Interviewer: The target is the protein component of ribonuclease P from Bacillota: MNKDQTLRNNKEFRYVYDKGKSFANKYIVMFFIKNELGFNRVGFSTTKKLGNSVVRNKFKRRMKESYRLNKDKFKQGYDIVFLSRPSAKDIDYKSIESAILHLGKISKLLIKG

The starting binder is an antibody Fv: VH: QVQLQESGPGLVKPSETLSLTCTVSGFSVEFRALHWVRQAPGKGLEWLGVIRADLITDYNTPFTSRLTISVDTSKNQFSLKLSSVTAADTAVYYCARLGINYDPHWGQGTLVTVSS VL: EIVLTQSPDFQSVTPKEKVTITCRASQSVKKDLHWYQQKPDQSPKLLIKHASELASGIPSRFSGSGSGTDFTLTINSLEAEDAATYYCQQDYGLATTFGQGTKLEIK

Backbone model:
């Protein structure tokens, strides 16, 4: 994903957390808010309860890759944060991808049709 | 129905730590930014700080050295600890949820008096 | 830190008159400025959100305007129940802040 399509600084994350809607499943919480850009910006975060920095960085990369491969299924114009939950500690990539797509579905951010 | 309820001791001695808990129902503390606000008798509203879903906190500048906000997801509660209190910390303390299409929900408030 | 300064601090008002309260921000908060009413021994009650949007259940005599740094709350025909303290609040910055308050009393 382009650098313009990622949330990168604390101010951008705080804005989404503070004002956005949220949806959750067992593994991941998704926060999102409408932006004025016409395209999505996406951030990825992990709870410290998930594990050490190696575990957390691996999980972040897997969330990022899952979104990257599925981004065309998402409606555009939103700032989005995906946050891992502690129960996601040992799940595999397919479960991460399924959780992200499930969040897109229940939040109505997936394109219908 | 969203509800927030403050609880804790109404009287705290000077130099000790003020400790309050907000019990939340109708949503998970895990999914929202959560705030503490106080109001000294006869004075205005003073924001103390916020804790967010990934445990990022921001505190009002005068309180950065004395204030801790934390969350207990198993009890659906979040808490405030204010150390080294003085009479100036006597106030009604509110917990609040202030985000999401700006649909605020406030607790009823609890008076904490700092006195010998 | 974004400082909100309200004016006036206090006003004694005759029923049915128009009341105007201002809030000035030390830097732009765009439209992320909200107005609350607070009566004694009660939690704050939202009146206006996003500078000008009337909150659910609030009488139409209340209105808000402004953007950026200068905001106004208006009560077009004051009623006795409107005796209260009014606060502006911004949530544009990393820290939320409140104005110092404006107390309205009935003559």
């Amino acid at each position: 994903m382009n650098k313009d399509q990622t949330l990168r600084n604390n101010k951008e994350f705080r804005y989404v957390y503070d004002k956005g809607k949220s949806f959750a499943n067992k593994y991941i919480v998704m926060f999102f808010i409408k932006n004025e850009l016409g395209f999505n910006r996406v951030g990825f975060s992990t709870t410290k309860k998930l594990g050490n920095s190696v575990v957390r960085n691996k999980f972040k990369r897997r969330m990022k890759e899952s979104y990257r491969l599925n981004k065309d299924k998402f409606k555009q114009g939103y700032d989005i944060v995906f946050l891992s939950r502690p129960s996601a500690k040992d799940i595999d990539y397919k479960s991460i991808e399924s959780a992200i797509l499930h969040l897109g579905k229940i939040s109505k951010l997936l394109i219908k049709g | 129905q969203v509800q927030l309820q403050e609880s804790g001791p109404g009287l705290v001695k000077p130099s000790e730590t003020l400790s309050l808990t907000c019990t939340v129902s109708g949503f998970s503390v895990e999914f929202r930014a959560l705030h503490w606000v106080r109001q000294a008798p006869g004075k205005g509203l003073e924001w103390l700080g916020v804790i967010r879903a990934d445990l990022i906190t921001d505190y009002n500048t005068p309180f950065t050295s004395r204030l801790t906000i934390s969350v207990d997801t198993s009890k659906n509660q979040f808490s405030l600890k204010l150390s080294s209190v003085t009479a100036a910390d006597t106030a009604v303390y509110y917990c609040a949820r202030l985000g999401i299409n700006y649909d605020p929900h406030w607790g009823q408030g609890t008076l904490v008096t700092v006195s010998s | 830190e974004i400082v909100l300064t309200q004016s006036p601090d206090f006003q004694s008002v005759t029923p049915k008159e128009k009341v105007t309260i201002t809030c000035r921000a030390s830097q732009s908060v765009k439209k992320d400025l909200h107005w609350y009413q607070q009566k004694p021994d009660q939690s704050p009650k939202l009146l206006i959100k996003h500078a000008s949007e009337l909150a659910s259940g609030i009488p139409s005599r209340f209105s808000g305007s402004g953007s950026g740094t200068d905001f106004t709350l208006t009560i077009n025909s004051l009623e006795a129940e409107d005796a209260a303290t009014y606060y502006c609040q911004q949530d544009y910055g990393l820290a939320t802040t409140f104005g110092q308050g404006t107390k309205l009393e009935i003559k």

Where do they meet?

Designer: The site spans the target's helical Arg14, Tyr17, Asp18 and Lys19, a sheet surface including Lys21 to Ala24, Val29, Phe31 and Leu83, and Arg85 in a loop. Binder residues carry VH or VL, numbered sequentially along each chain; unprefixed residues are the target's. All structures and binding outcomes here are computed, not measured.

Interviewer: The start is our reference until a variant beats it. VH Asp54 hydrogen-bonds to Tyr17 and touches Leu83. What does aspartate 54 to leucine do to the strength of the complex?

Designer: It is predicted to weaken it greatly. No reliable pose emerges, so I can only suspect that losing the polar partner for Tyr17 matters.

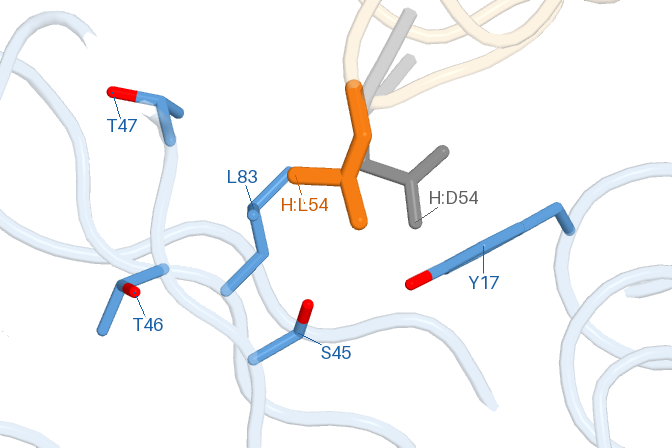
VH aspartate 54 to leucine near Tyr17 and Leu83, with the old side chain gray, the new orange and target residues blue. Here and below, any dashes link polar atoms that lie close in one sampled model; the discussion ignores those that don't recur across predictions.

Interviewer: VH Ala53 rests against the target's Phe31. In which direction does alanine 53 to isoleucine push binding?

Designer: Steeply downward, in the prediction. The pose is again uncertain; a branched side chain may not fit here.

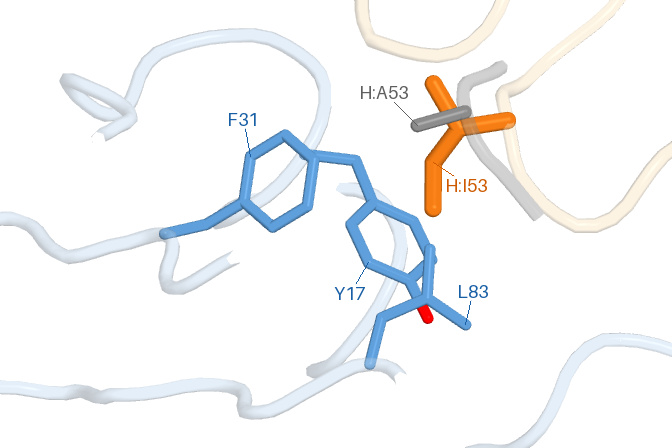
VH alanine 53 to isoleucine beside target Tyr17, Phe31 and Leu83.

Interviewer: VH Glu30 forms a salt bridge with Arg85, and VL Asp91 with Lys19. True or false: VH glutamate 30 to aspartate plus VL aspartate 91 to asparagine would cost binding.

Designer: False; predicted binding is retained, and the reference stays. VH Asp30 still pairs with Arg85, while VL Asn91 loses the salt bridge but keeps a backbone hydrogen bond to Lys19. New contacts elsewhere, with Arg14 and Lys49, may compensate.

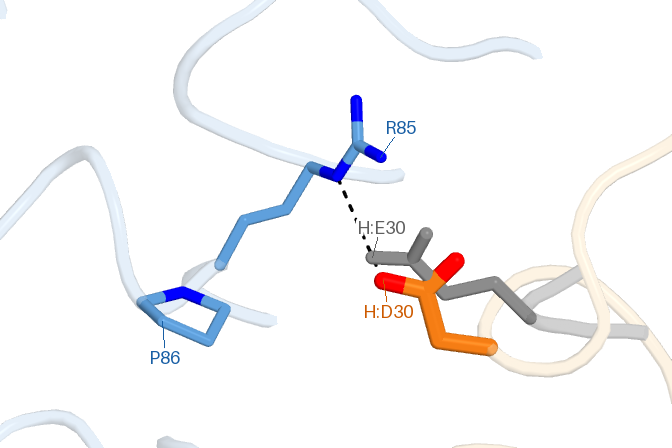
VH glutamate 30 to aspartate beside Arg85 and Pro86.

Interviewer: VH Phe31 lies against Ala24, Val29 and Arg85, with a backbone hydrogen bond to Ser22. What does phenylalanine 31 to methionine do to the complex?

Designer: It strengthens it greatly in the prediction, and this becomes the reference. Methionine keeps the backbone bond, leaves Arg85 and lies along Ser22, Phe23, Ala24 and Val29. Its flexible chain probably follows the sheet better than a rigid ring. Nearby, VH Ala53 reaches Tyr17 and VH Asp54 bonds to Ser45.

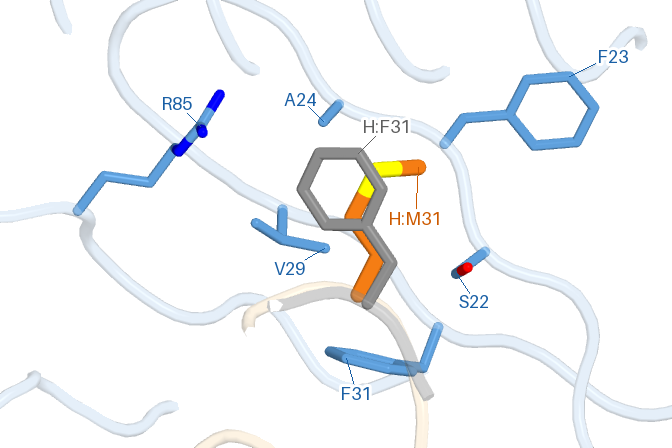
VH phenylalanine 31 to methionine among Ser22, Phe23, Ala24, Val29 and Arg85.

Interviewer: VH Arg52 lies against Arg14 and Tyr17 and forms a salt bridge with Asp18. Which way does arginine 52 to lysine push binding?

Designer: Far downward, as modelled. Lysine bonds to Asn10 instead of Asp18, the pose shifts, and VH Asp58 loses its salt bridge with Arg14. Positive charge alone seems insufficient without arginine's reach and broad hydrogen-bonding tip.

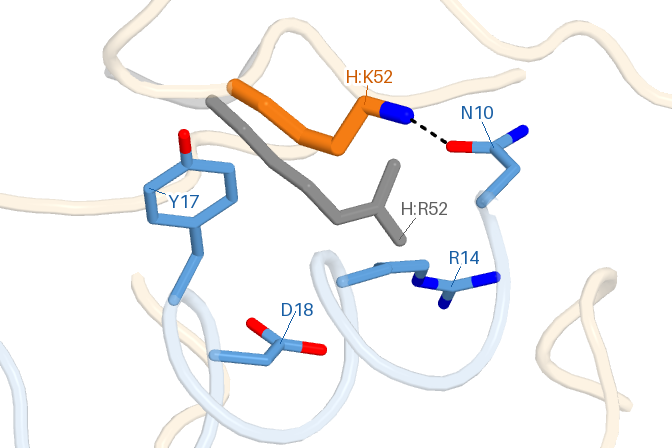
VH arginine 52 to lysine with Asn10, Arg14, Tyr17 and Asp18.

Interviewer: VL Tyr92 only grazes Lys19. True or false: tyrosine 92 to phenylalanine would cost some binding.

Designer: False; computed binding holds, and the reference is unchanged. Phenylalanine is equally peripheral, suggesting that the hydroxyl contributes little.

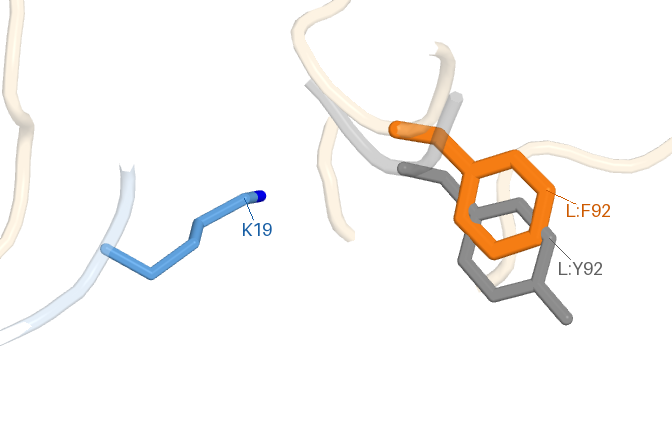
VL tyrosine 92 to phenylalanine near Lys19.

Interviewer: VH Met31 covers Ser22 to Ala24 and Val29, while VH Ala53 touches target Tyr17 and Phe31. What do methionine 31 to phenylalanine and alanine 53 to proline do together?

Designer: Nothing notable to predicted binding, so the reference stands. Phenylalanine resumes its earlier contacts, and proline touches the same rings as alanine. Since restoring phenylalanine alone should be costly, proline apparently makes up the difference.

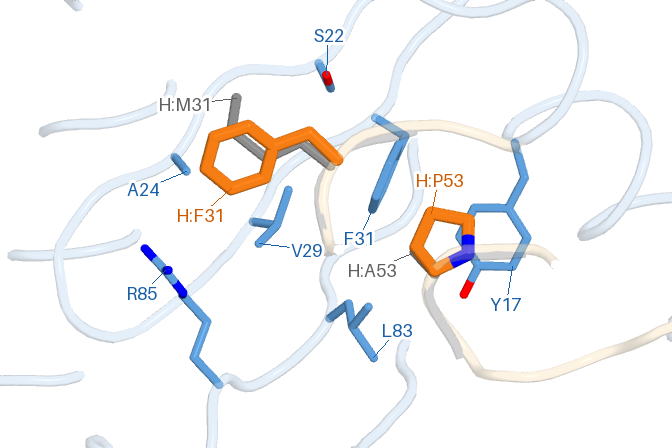
VH methionine 31 to phenylalanine and alanine 53 to proline, with target Tyr17, Ala24, Val29 and Phe31.

Interviewer: VH Glu30 pairs with Arg85, and VH Ala33 hardly reaches Tyr17 and Asp18. Where do glutamate 30 to aspartate and alanine 33 to serine push binding?

Designer: Upward, by the prediction, and both enter the reference. Aspartate keeps the salt bridge, while serine hydrogen-bonds to Asp18 and the backbone of Tyr17. A small hydroxyl finding polar partners is the likelier cause, though this variant cannot separate the replacements.

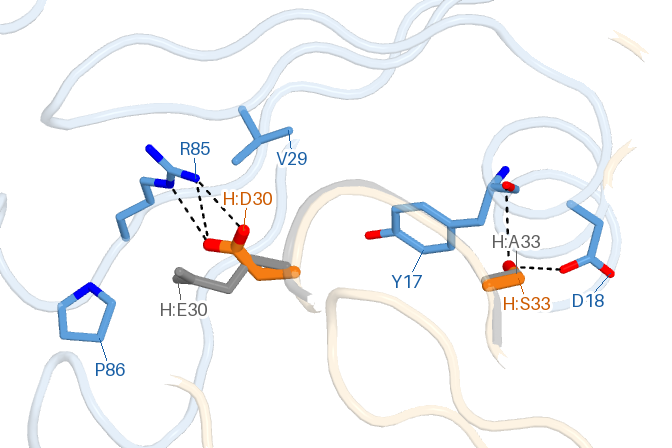
VH glutamate 30 to aspartate and alanine 33 to serine, with Tyr17, Asp18 and Arg85.

Interviewer: VH Ser28 skims Arg85; VH Asp54 bonds to Tyr17 and Ser45 and touches Leu83. True or false: serine 28 to glutamine with aspartate 54 to tryptophan would cost binding.

Designer: True, and the predicted loss is large. Glutamine stays marginal, tryptophan finds no lasting contact, and VH Ala53 leaves target Tyr17 and Phe31. The bulky ring plausibly pries this loop away.

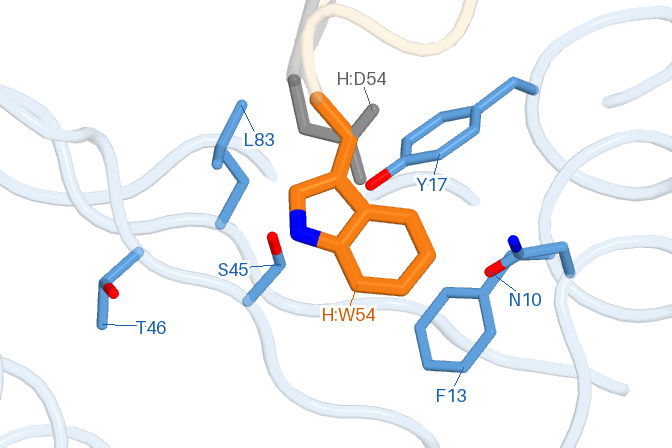
VH aspartate 54 to tryptophan near Tyr17, Ser45 and Leu83.

Interviewer: VH Ile56 leans on Arg14, which forms a salt bridge with VH Asp58. What do isoleucine 56 to phenylalanine and aspartate 58 to tyrosine do to the complex?

Designer: They are expected to weaken it. Phenylalanine just brushes Asn10, tyrosine has no stable partner, and VH Ser33 loses its bond to Tyr17. New backbone bonds from VL to Arg14 apparently cannot replace the lost packing and charge pairing.

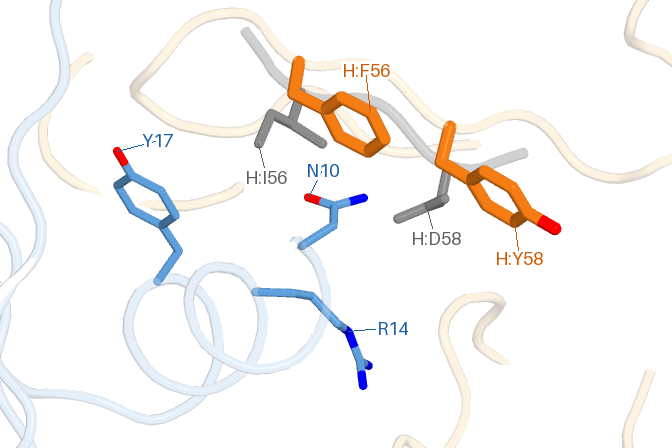
VH isoleucine 56 to phenylalanine and aspartate 58 to tyrosine, with Asn10, Arg14 and Tyr17.

Interviewer: VH Ala53 meets target Tyr17 and Phe31, and VH Gly99 scarcely touches Asp18. In which direction do alanine 53 to proline and glycine 99 to asparagine move binding?

Designer: Predicted binding rises, and both join the reference. Proline keeps the aromatic contacts and may stiffen its loop. Asparagine rests on Lys19 and hydrogen-bonds to the backbone of Asp18, Lys19 and Gly20, where an amide could suit the helix end. Both may contribute, although VH Asp54 releases Ser45 and VH Asn101 releases Lys19.

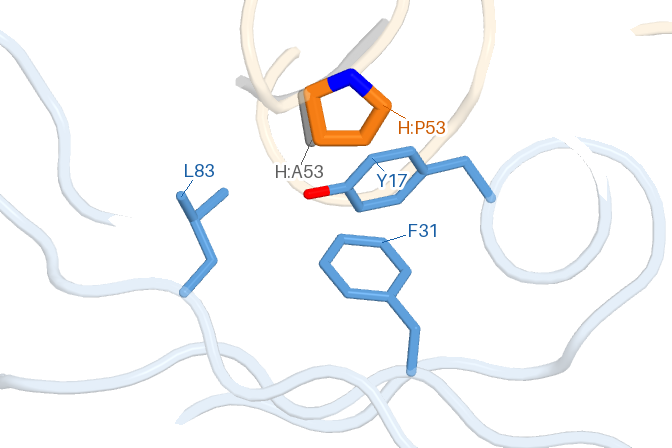
VH alanine 53 to proline beside target Tyr17, Phe31 and Leu83.

Interviewer: VH Arg32 now only brushes target Ser22 and Phe31. True or false: arginine 32 to lysine would sacrifice binding.

Designer: False; modelled binding is about the same, so arginine stays. Lysine bonds to Ser22, and the Lys19 backbone trades VH Asn99 for VH Asn101. The contacts don't explain why the added bond brings no benefit.

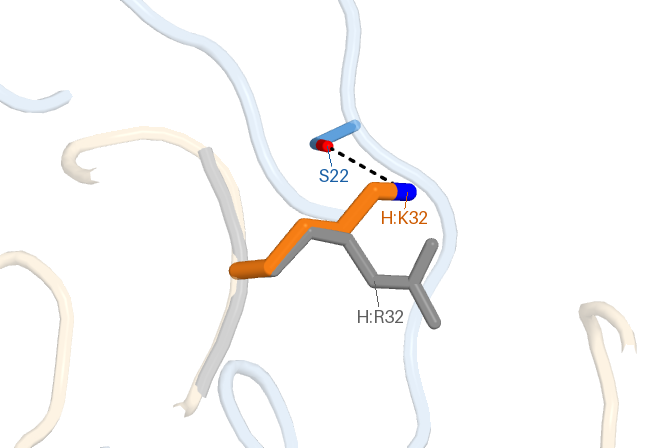
VH arginine 32 to lysine beside Ser22.

Interviewer: VH Arg52 engages Arg14, Tyr17 and Asp18, while VL Tyr92 has no consistent contact. What do VH arginine 52 to asparagine and VL tyrosine 92 to aspartate do to the complex?

Designer: They weaken it, as computed. Asparagine retains only Tyr17, and aspartate barely reaches Lys11. VH Ser33 and VH Asn99 also lose bonds to the target backbone, so removing the Asp18 salt bridge may loosen the surrounding network.

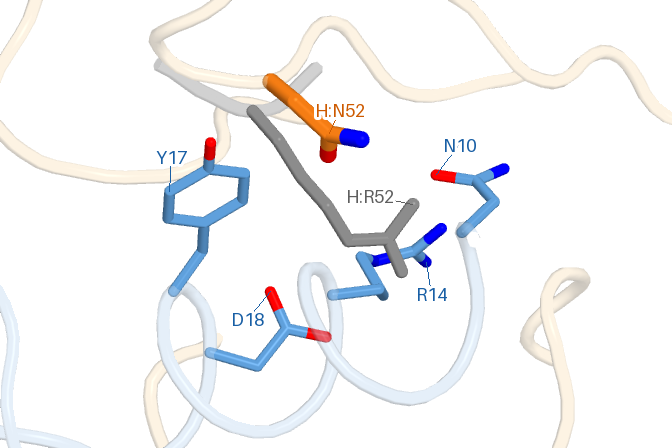
VH arginine 52 to asparagine with Arg14, Tyr17 and Asp18.

Interviewer: VH Asp30 pairs with Arg85, and VH Arg52 with Asp18. Which way do aspartate 30 to tyrosine and arginine 52 to glutamine push binding?

Designer: Downward, in the prediction. Tyrosine touches Val29 and hydrogen-bonds to Arg85; glutamine touches Tyr17 and bonds to Arg14. Neither keeps its salt bridge, and either could be responsible, though losing Asp18 is common to lysine, asparagine and glutamine at VH 52.

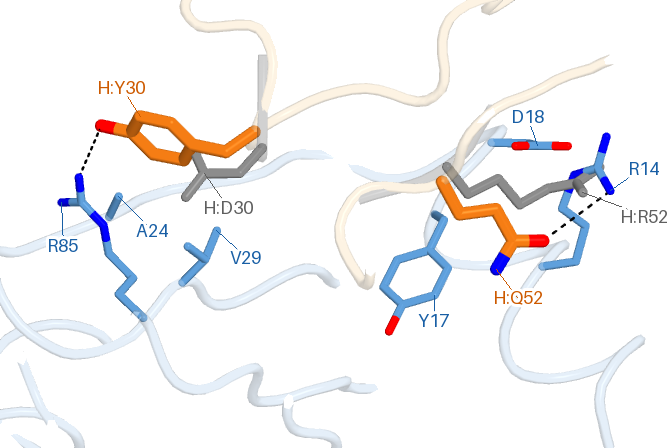
VH arginine 52 to glutamine and aspartate 30 to tyrosine, with Arg14, Asp18, Val29 and Arg85.

Interviewer: VH Ile56 now skims Asn10 and Arg14; VH Tyr102 rests on Lys21 and bonds to the Ser22 backbone. True or false: isoleucine 56 to glycine with tyrosine 102 to glutamine would cost binding.

Designer: False; binding is predicted to hold, leaving the reference unchanged. Glycine makes no lasting contact, while glutamine preserves tyrosine's interactions and adds a bond to Ser22. Neither the isoleucine nor the aromatic ring seems essential.

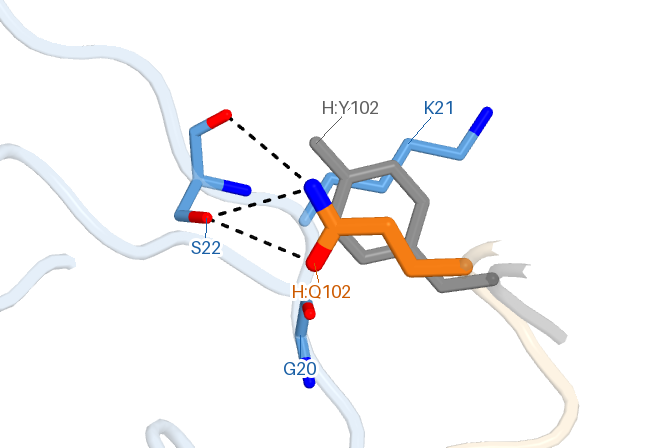
VH tyrosine 102 to glutamine beside Gly20, Lys21 and Ser22.

Interviewer: VH Asp30 has its salt bridge with Arg85. What does aspartate 30 to glutamate do on its own?

Designer: Nothing notable to computed strength, so aspartate stays. Glutamate makes the same bridge, suggesting that either length serves. That points to VH Ser33 as the source of the earlier joint gain.

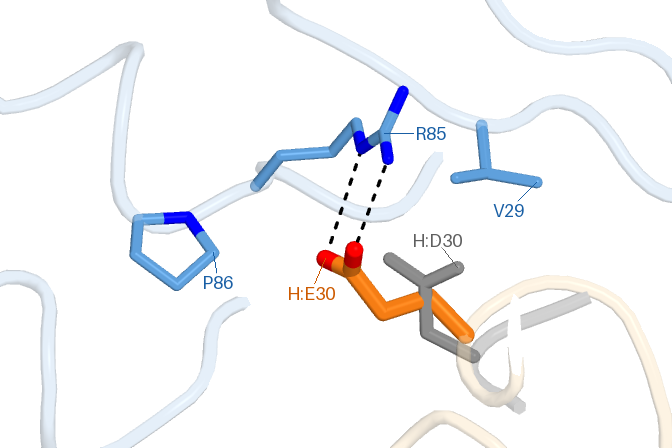
VH aspartate 30 to glutamate near Val29, Arg85 and Pro86.

Interviewer: VH Pro53 sits against target Tyr17 and Phe31, and VH Asp54 bonds to Tyr17. Where do proline 53 to leucine and aspartate 54 to threonine send binding?

Designer: Sharply downward, as modelled. Leucine keeps both rings and adds Leu83, but threonine loses Tyr17 and only grazes Thr47. Extra hydrophobic contact apparently cannot offset that loss, though leucine may itself displace its neighbor.

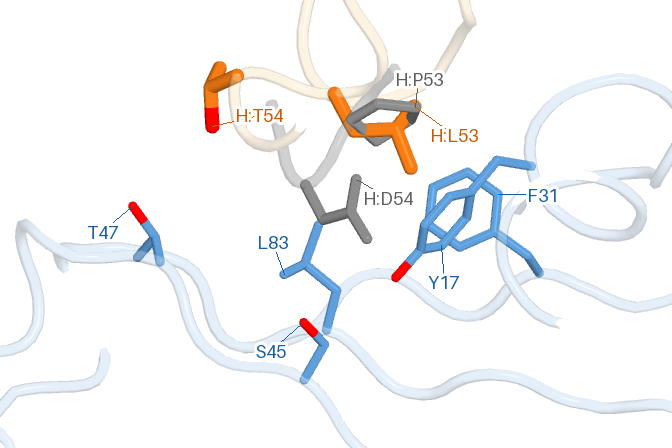
VH proline 53 to leucine and aspartate 54 to threonine, with target Tyr17, Phe31, Thr47 and Leu83.

Interviewer: VH Pro53 touches those same rings, and VH Asn101 barely meets Lys21. True or false: proline 53 to arginine with asparagine 101 to phenylalanine would cost binding.

Designer: True; much of the predicted binding is lost. Phenylalanine settles against Lys21, but arginine leaves the rings for Leu83, and VH Ser33 and VH Asp54 lose their bonds to Tyr17. A long, charged chain probably suits this hydrophobic patch poorly, although its effect isn't isolated.

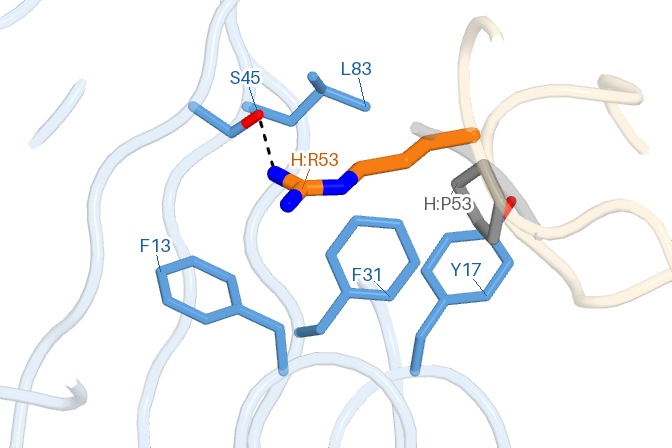
VH proline 53 to arginine among target Tyr17, Phe31 and Leu83.

Interviewer: Which design comes out best overall?

Designer: The one carrying VH Asp30, Met31, Ser33, Pro53 and Asn99, with VL unchanged. It has a confidently modelled interface and is predicted to bind far better than the start: VH: QVQLQESGPGLVKPSETLSLTCTVSGFSVDMRSLHWVRQAPGKGLEWLGVIRPDLITDYNTPFTSRLTISVDTSKNQFSLKLSSVTAADTAVYYCARLNINYDPHWGQGTLVTVSS VL: EIVLTQSPDFQSVTPKEKVTITCRASQSVKKDLHWYQQKPDQSPKLLIKHASELASGIPSRFSGSGSGTDFTLTINSLEAEDAATYYCQQDYGLATTFGQGTKLEIK

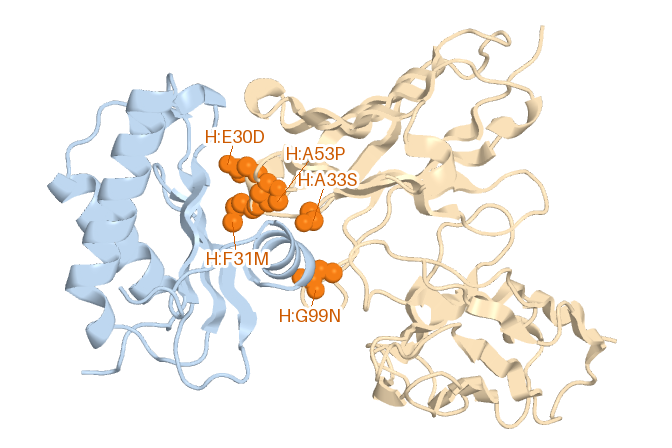
The final complex, with the target pale blue, the binder pale orange and side chains that differ from the start as orange spheres.

Interviewer: So what does this target want from a binder?

Designer: The predictions favor a close fit around Tyr17 and Asp18: arginine at VH 52 for the salt bridge, aspartate at VH 54 and serine at VH 33 for hydrogen bonds, and compact proline at VH 53 against the aromatic rings. They favor flexible methionine at VH 31 along the sheet. Asparagine at VH 99 bonds to the helix end, though its benefit is seen only alongside proline.

Around that core, either acid at VH 30 serves Arg85, and VH Asp58 seems worth keeping opposite Arg14. VH 32, 56 and 102 and VL 91 and 92 each tolerate some change. The predictions argue against replacing VH Arg52, even with lysine, putting large side chains at VH 53, or trading VH Asp54's polar contact for hydrophobic bulk.